Target, a type II toxin-antitoxin system RelE/ParE family toxin: MEFNENAYSLIISETVQEQLRGIKDYISANYFSEQAGANTVRNILYGLERLEVFPEAGFDADERVGCIIYPPLKTRCIILGDYLAFYHILEDRKAVFVSDIIHSKQDYIRLFKKK

Starting nanobody, numbered sequentially rather than by an antibody scheme: QVQLVETGGGLVQPGGSLRLSCTASGFTLSNFATRWVRQAPGKGLEWLSGIAMVSGLITYADSVKGRFTISRDNAKNTLYLQMNSLQPDDTAVYFCAAINWFVDSNDPGAPPPAYWGQGTQVTVSS

Modelled complex:
Amino acid sequence: MEFNENAYSLIISETVQEQLRGIKDYISANYFSEQAGANTVRNILYGLERLEVFPEAGFDADERVGCIIYPPLKTRCIILGDYLAFYHILEDRKAVFVSDIIHSKQDYIRLFKKK
Amino acid sequence: QVQLVETGGGLVQPGGSLRLSCTASGFTLSNFATRWVRQAPGKGLEWLSGIAMVSGLITYADSVKGRFTISRDNAKNTLYLQMNSLQPDDTAVYFCAAINWFVDSNDPGAPPPAYWGQGTQVTVSS
Repeated sequence: MEFNENAYSLIISETVQEQLRGIKDYISANYFSEQAGANTVRNILYGLERLEVFPEAGFDADERVGCIIYPPLKTRCIILGDYLAFYHILEDRKAVFVSDIIHSKQDYIRLFKKK
Repeated sequence: QVQLVETGGGLVQPGGSLRLSCTASGFTLSNFATRWVRQAPGKGLEWLSGIAMVSGLITYADSVKGRFTISRDNAKNTLYLQMNSLQPDDTAVYFCAAINWFVDSNDPGAPPPAYWGQGTQVTVSS
């Protein structure tokens, strides 16, 4: 397979879909606005779409956490407003697999070390 | 039941133009990330252009930027590739694909759902 160095395929996991639904529901209830919840999720998805072109935009999450979060995969992290998106570059398939969306104020280091 | 069908290929002289069409049946094309790729004789697949699933962001490979234009007509459930200034190097089978970003799995090895067309031959020759 010989793709040019252009776009990667974005893959959004079942866990991330549930997390986005939770974010939508939380924001909608907190601001009494379904539109605010929907807009928050849409902006996160817009940010994720850029990984199709710039898959190395994020920082090294394994170094930040101090362990390999998802062996044997290298985990990267991109900041999307108040949220962090954790993802993996799968070079053999030219894909970016998004594994977690976590609020930036959560103790994600503790969460990942418990798994 | 579910299919993508490419049309519009053919023989054209260098410097000419062609417009490829890709019509989806059995699903709504605008709910997918959509792409054009090509395969020249004896070569691998080359990504050319795509429309993002959510934002509709359009991207192009450097090799075709400025000469090719991707577009989508949602009412006709059809993806297009307008190809201008064609050269012999553009000779290939051209495919469209529709890829669903949302997978029902947490396994990074699980393939994303994708539909592919059968391809249409484009030949650029004097």

All structures and effects on binding described here were computed, and none was tested by experiment.

## Variant 1: I99L/W101H

Both swaps lay in the binder's CDR3. Ile99 grazed target Ser9, while Trp101 rested against target Leu10, Glu49 and Glu52, hydrogen-bonded to Glu52 and paired backbones with Ile12. The variant ranked better and became the working design.

Leu99 stayed peripheral. His101 kept the backbone pairing, packed against target Leu10 and Ile12 and hydrogen-bonded to the Leu10 backbone, and binder Pro108 reached target Leu90. The smaller ring may have fitted this strand better, although neither swap was tested alone.

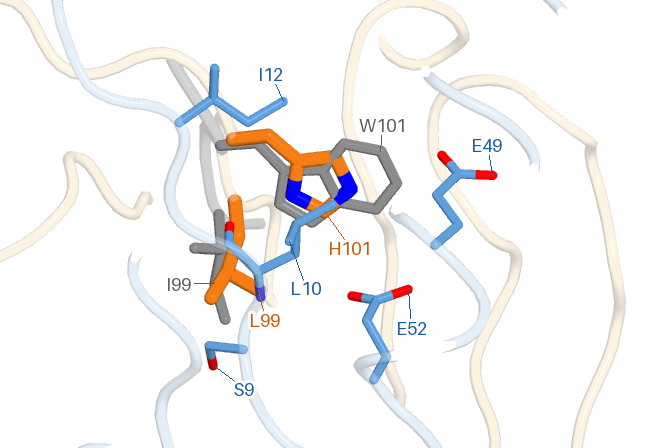
W101H and I99L near target Ser9, Leu10, Ile12, Glu49 and Glu52, with old side chains gray, new ones orange and target residues blue. Only one of the repeated predictions is pictured each time, with dashes for its possible hydrogen bonds; the text follows the consensus of the predictions, so the two can differ.

## Variant 2: A52K/S105Q

Ala52 in CDR2 lightly touched target Glu49 and Glu52, and Ser105 in CDR3 shared a backbone hydrogen bond with target Glu14. Swapping both left the variant far behind in the prediction.

Lys52 formed a salt bridge with target Glu52, but the pose shifted. Binder Arg35 lost its bonds to target Glu52 and Tyr8, and Gln105 only brushed Glu14. The lysine may have competed with Arg35, though the lost backbone bond could also have mattered.

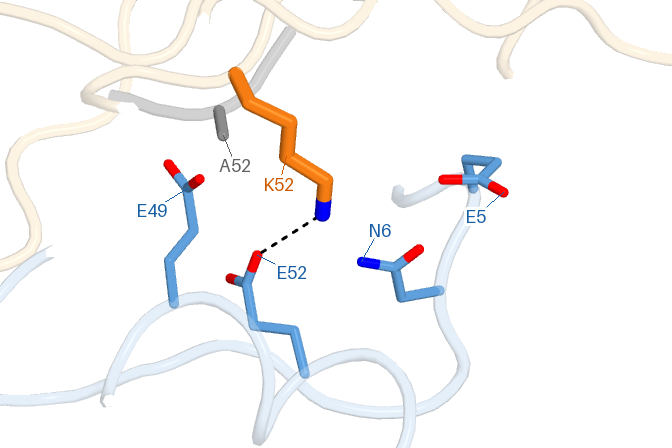
A52K with target Glu5, Asn6, Glu49 and Glu52.

## Variant 3: M53Q

Met53 in CDR2 hydrogen-bonded through its backbone to target Glu49. The predicted effect of glutamine was positive, and the swap was carried forward.

Gln53 made the same bond, and binder Pro108 lost its contact with target Leu90. These contacts did not explain the gain.

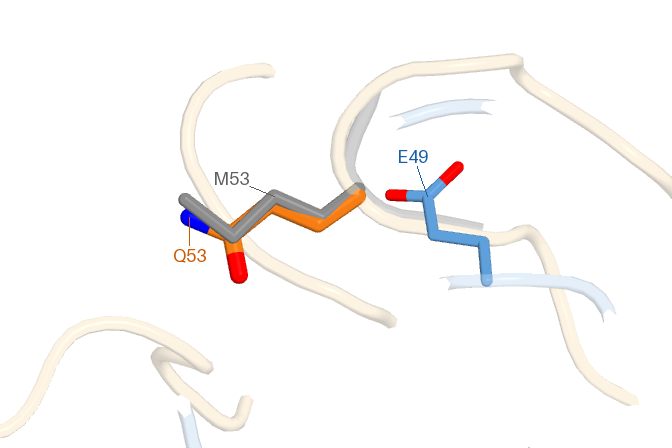
M53Q beside target Glu49.

## Variant 4: V54K

Val54 in CDR2 sat against Leu45, Tyr46 and Glu49 on a target helix, with its backbone bonded to Glu49. With lysine there, the variant was far inferior by the score.

No reliable binding arrangement emerged. A charged side chain probably suited the nonpolar surface of Leu45 and Tyr46 poorly, despite the nearby glutamate.

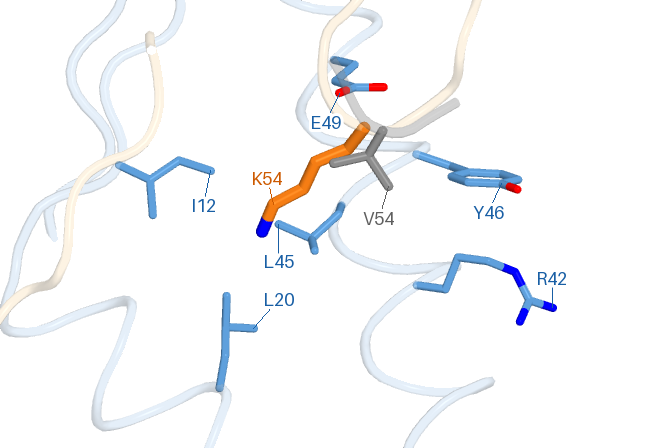
V54K laid onto the working design's pose, near target Arg42, Leu45, Tyr46 and Glu49.

## Variant 5: A110D

Ala110 in CDR3 made a hydrogen bond from its backbone to target Arg93. The aspartate variant ranked about the same and was not kept.

Asp110 preserved that bond without forming a salt bridge, and binder Pro108 regained target Leu90. A contact made through the backbone plausibly left this side chain with little influence.

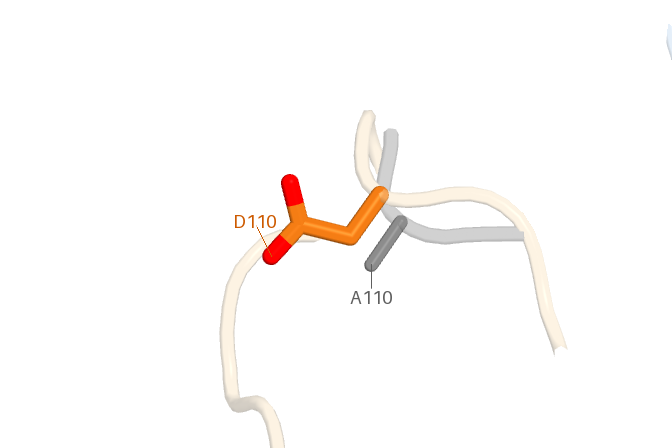
A110D, with no target residue close enough to be drawn.

## Variant 6: R35N

Arg35 in CDR1 hydrogen-bonded to the backbone of target Tyr8 and formed a salt bridge with target Glu52. Its replacement by asparagine was expected to hurt binding severely.

The nanobody could no longer be placed with confidence. Short, neutral asparagine presumably could not span the target loop and helix as arginine had.

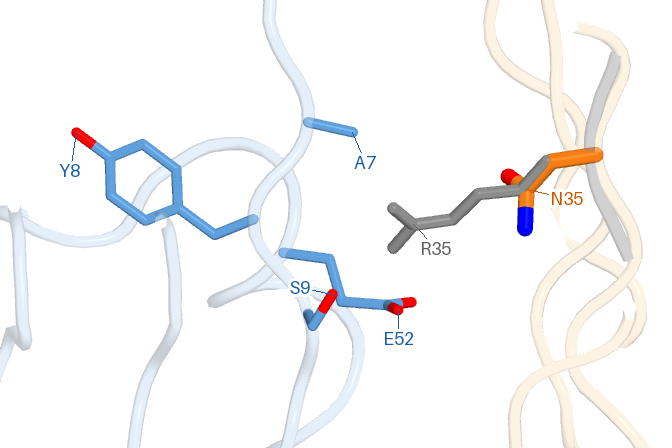
R35N laid onto the working design's pose, with target Ala7, Tyr8, Ser9 and Glu52.

## Variant 7: N106R/G109Y

In CDR3, Asn106 hydrogen-bonded to the backbones of target Glu14 and Thr15 and to the Thr15 side chain, while Gly109 scarcely reached target Arg93. The double swap ranked worse than the working design.

Arg106 kept a bond to Thr15 and gained a salt bridge with target Glu18, and Tyr109 lay against target Leu90. These additions may not have repaid the loss of the bonds to the target backbone, although the cost could not be assigned to either swap.

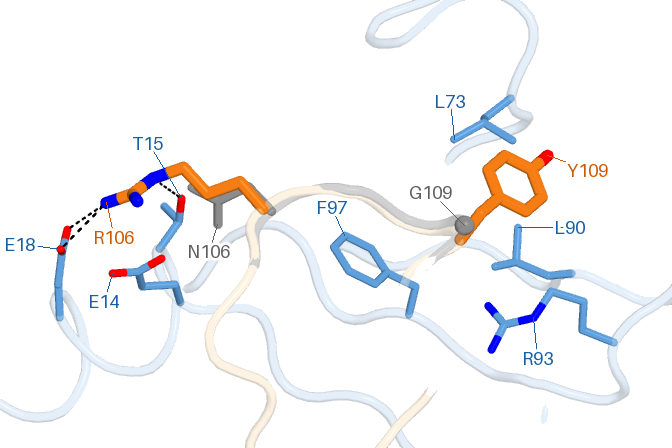
N106R and G109Y with target Glu14, Thr15, Glu18, Leu90 and Arg93.

## Variant 8: N106H

Binder Asn106, with its bonds to target Glu14 and Thr15, was next swapped alone. Histidine came out far behind in the prediction.

His106 touched and hydrogen-bonded to both residues but no longer bonded to their backbones, and binder Val103 lost its backbone bond to Glu14. Asparagine's compact amide probably fitted the exposed backbone at the start of this target helix in a way that neither larger residue could.

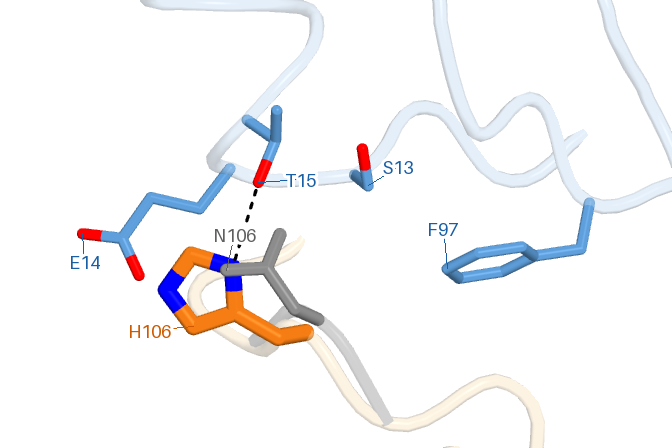
N106H with target Ser13, Glu14, Thr15 and Phe97.

## Variant 9: R35E/S55K

Binder Arg35 linked target Tyr8 and Glu52. Ser55 in CDR2 leaned on target Tyr46 and bonded to Glu49 through both backbone and hydroxyl. The predicted effect of swapping the two was strongly negative.

The modeled complex was too uncertain to yield contacts. Glu35 would probably have repelled target Glu52, and because losing Arg35 had been costly by itself, the effect of Lys55 remained unknown.

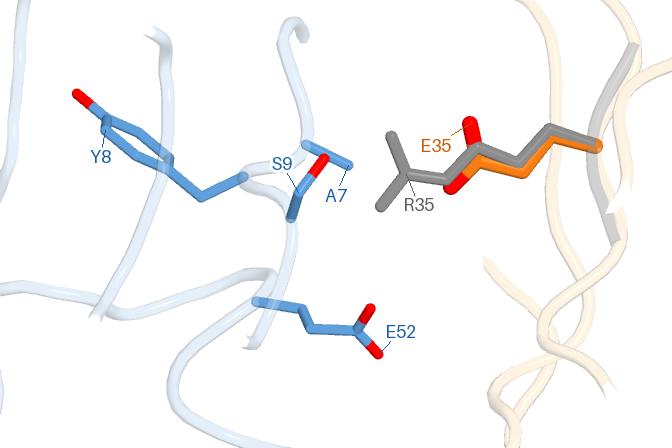
R35E laid onto the working design's pose, near target Ala7, Tyr8, Ser9 and Glu52.

## Variant 10: R35K/F102Y

These swaps replaced binder Arg35, the partner of target Tyr8 and Glu52, and Phe102 in CDR3, which nestled among target Ile12, Gln17 and Leu45. The variant ranked far worse.

Its placement on the target was unreliable. Lysine retained the charge but lacked arginine's broad hydrogen-bonding group, suggesting that charge alone was insufficient. The added hydroxyl of Tyr102 could also have been unwelcome in a largely nonpolar site.

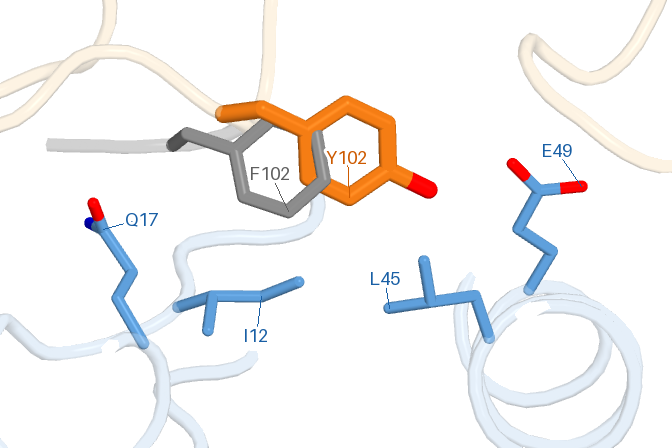
F102Y with target Ile12, Gln17, Leu45 and Glu49.

## Variant 11: R35N/L99G

Binder Arg35, bonded to target Tyr8 and Glu52, was swapped together with Leu99, which only skimmed target Ser9. By the score, the result was greatly inferior to the working design.

Again no dependable pose was found. R35N alone had done the same, so any further cost of a flexible glycine in CDR3 could not be judged.

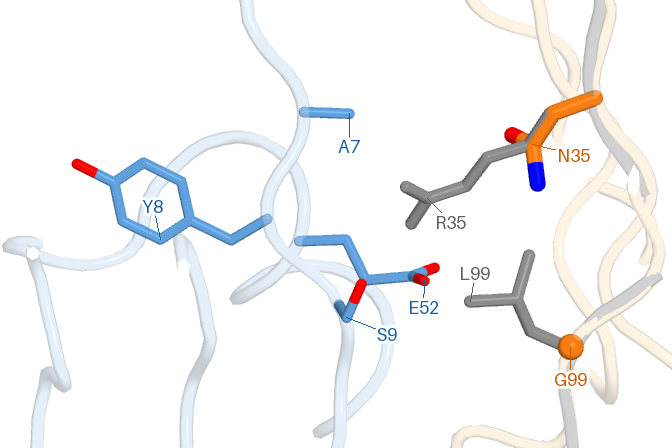
R35N and L99G laid onto the working design's pose, with target Ala7, Tyr8, Ser9 and Glu52.

## Variant 12: H101M/P111E

In CDR3, His101 lay against target Leu10 and Ile12 and paired backbones with Ile12, while Pro111 made marginal contact with target Arg93. This variant came out ahead in the prediction and became the working design.

Met101 kept those contacts and added packing against target Glu49, whereas Glu111 remained marginal. Flexible, nonpolar methionine may have filled the space between strand and helix better, but its contribution was not isolated. The gain came despite three losses: the salt bridge from binder Arg35 to target Glu52, the packing of Val54 against target Glu49, and the backbone bond from Val103 to target Glu14.

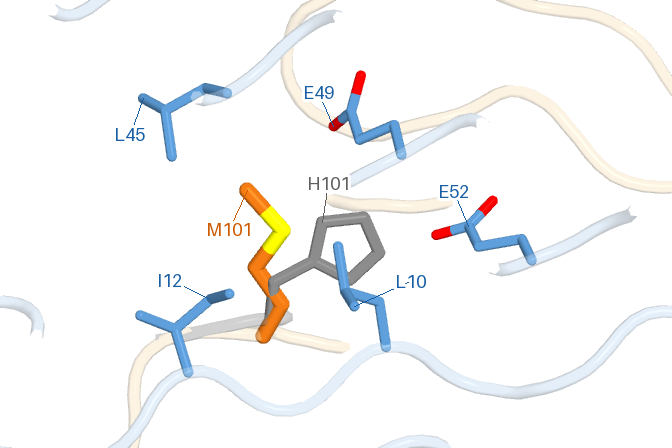
H101M with target Leu10, Ile12, Leu45, Glu49 and Glu52.

## Variant 13: V54M

Binder Val54 now covered target Leu45 and Tyr46, with its backbone still bonded to Glu49. The predicted effect of methionine was about neutral, so valine stayed.

Met54 retained these contacts and also packed against Glu49. Set beside V54K, this suggested that the site tolerated a longer side chain if it was nonpolar.

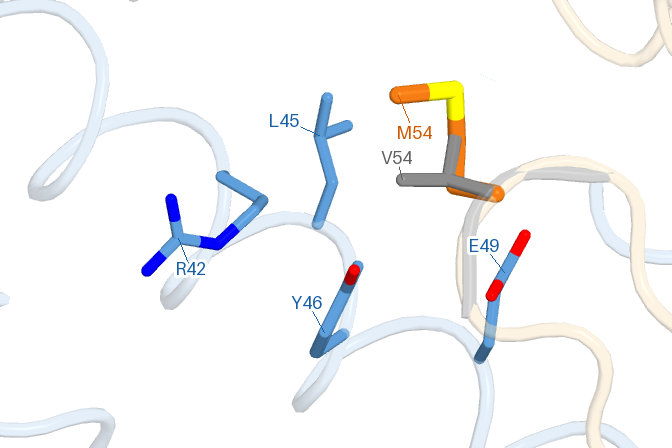
V54M with target Arg42, Leu45, Tyr46 and Glu49.

## Variant 14: F102R

The ring of binder Phe102 contacted target Ile12, Gln17 and Leu45. Arginine in its place was expected to hurt binding.

Arg102 held on to Ile12 and Gln17 but lost Leu45. Binder Val54 replaced Met101 in packing against target Glu49, and Val103 recovered its backbone bond to target Glu14. A charged group was probably a poor substitute for an aromatic ring against leucine.

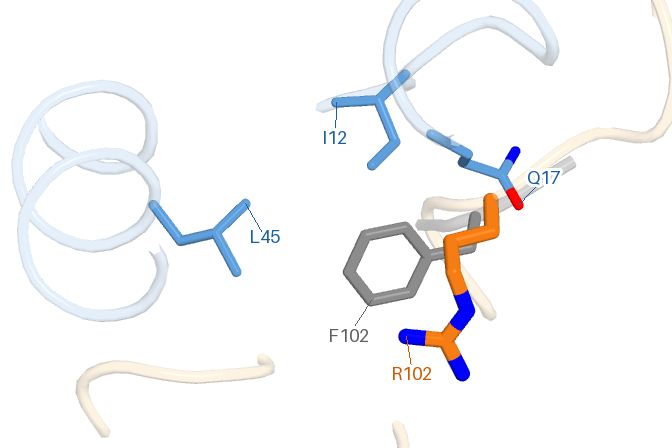
F102R with target Ile12, Gln17 and Leu45.

## Variant 15: R35K/M101F

In the working design, Arg35 hydrogen-bonded to target Ser9, and Met101 touched target Leu10, Ile12 and Glu49 while pairing backbones with Ile12. The variant with both swapped ranked far worse.

The pose moved, neither new residue held a consistent target contact, and framework Trp47 parted from target Ala7. Since position 101 had earlier accommodated tryptophan, losing arginine seemed a likelier cause than the bulk of phenylalanine, though the two were not separated.

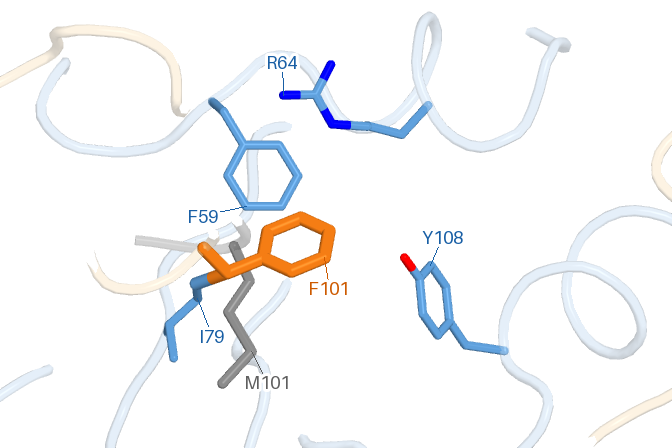
M101F with the old binder laid onto the new pose, near target Phe59, Arg64, Ile79 and Tyr108.

## Variant 16: Q53N/F102M

Binder Gln53 bonded through its backbone to target Glu49, and Phe102 rested on target Ile12, Gln17 and Leu45. Together, the two swaps had a strongly negative predicted effect.

Both new residues kept the same partners. Binder Met101 lost its packing against target Glu49 while Val54 and Ser55 gained it, and binder Lys65 reached target Glu2. These changes did not readily explain so large a drop. Methionine may have filled the phenylalanine site less well, but Q53N could not be excluded.

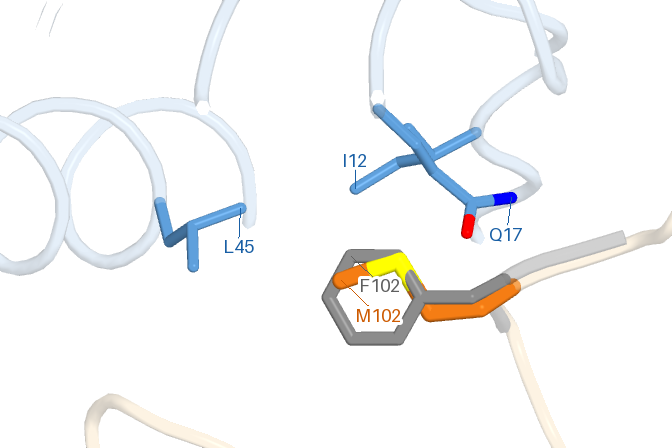
F102M with target Ile12, Gln17 and Leu45.

## Sequence and interface preferences

Variant 12 was the best overall. It carried M53Q/I99L/W101M/P111E relative to the starting nanobody and ranked far better than that design.

Final sequence: QVQLVETGGGLVQPGGSLRLSCTASGFTLSNFATRWVRQAPGKGLEWLSGIAQVSGLITYADSVKGRFTISRDNAKNTLYLQMNSLQPDDTAVYFCAALNMFVDSNDPGAEPPAYWGQGTQVTVSS

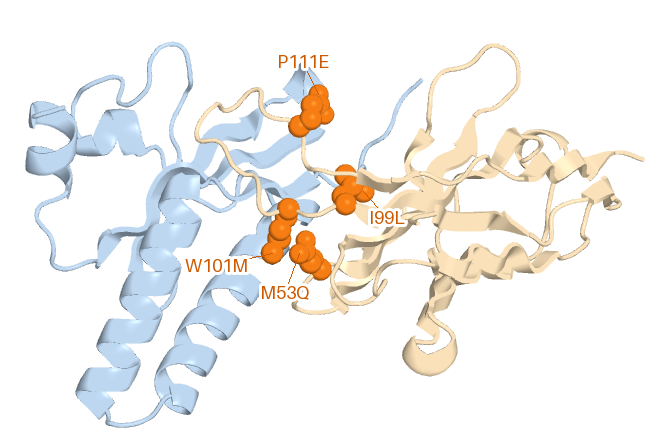
The whole final complex, with the target pale blue, the binder pale orange and side chains that differ from the start as orange spheres.

The predictions favored a binder whose CDR3 followed the target backbone, with positions 101 and 103 paired to target Ile12 and position 105 to target Glu14. Phenylalanine was preferred at 102, bridging target Ile12 and Leu45, and asparagine at 106, bonded to the start of a helix. Methionine at 101, like Leu99 and Glu111, was supported only as part of a double swap.

Outside CDR3, the predictions favored arginine at 35. Every variant lacking it ranked far worse, although its salt bridge appeared dispensable. CDR2 met the target helix bearing Leu45, Tyr46 and Glu49, where the preferred arrangement had glutamine at 53, nonpolar valine or methionine at 54, and Ser55 hydrogen-bonded to Glu49.

The predictions argued against positive charge at binder positions 54 and 102 and against larger side chains at 106. New salt bridges were no guarantee of improvement: those from positions 52 and 106 came in variants that lost hydrogen bonds to the target backbone and ranked worse.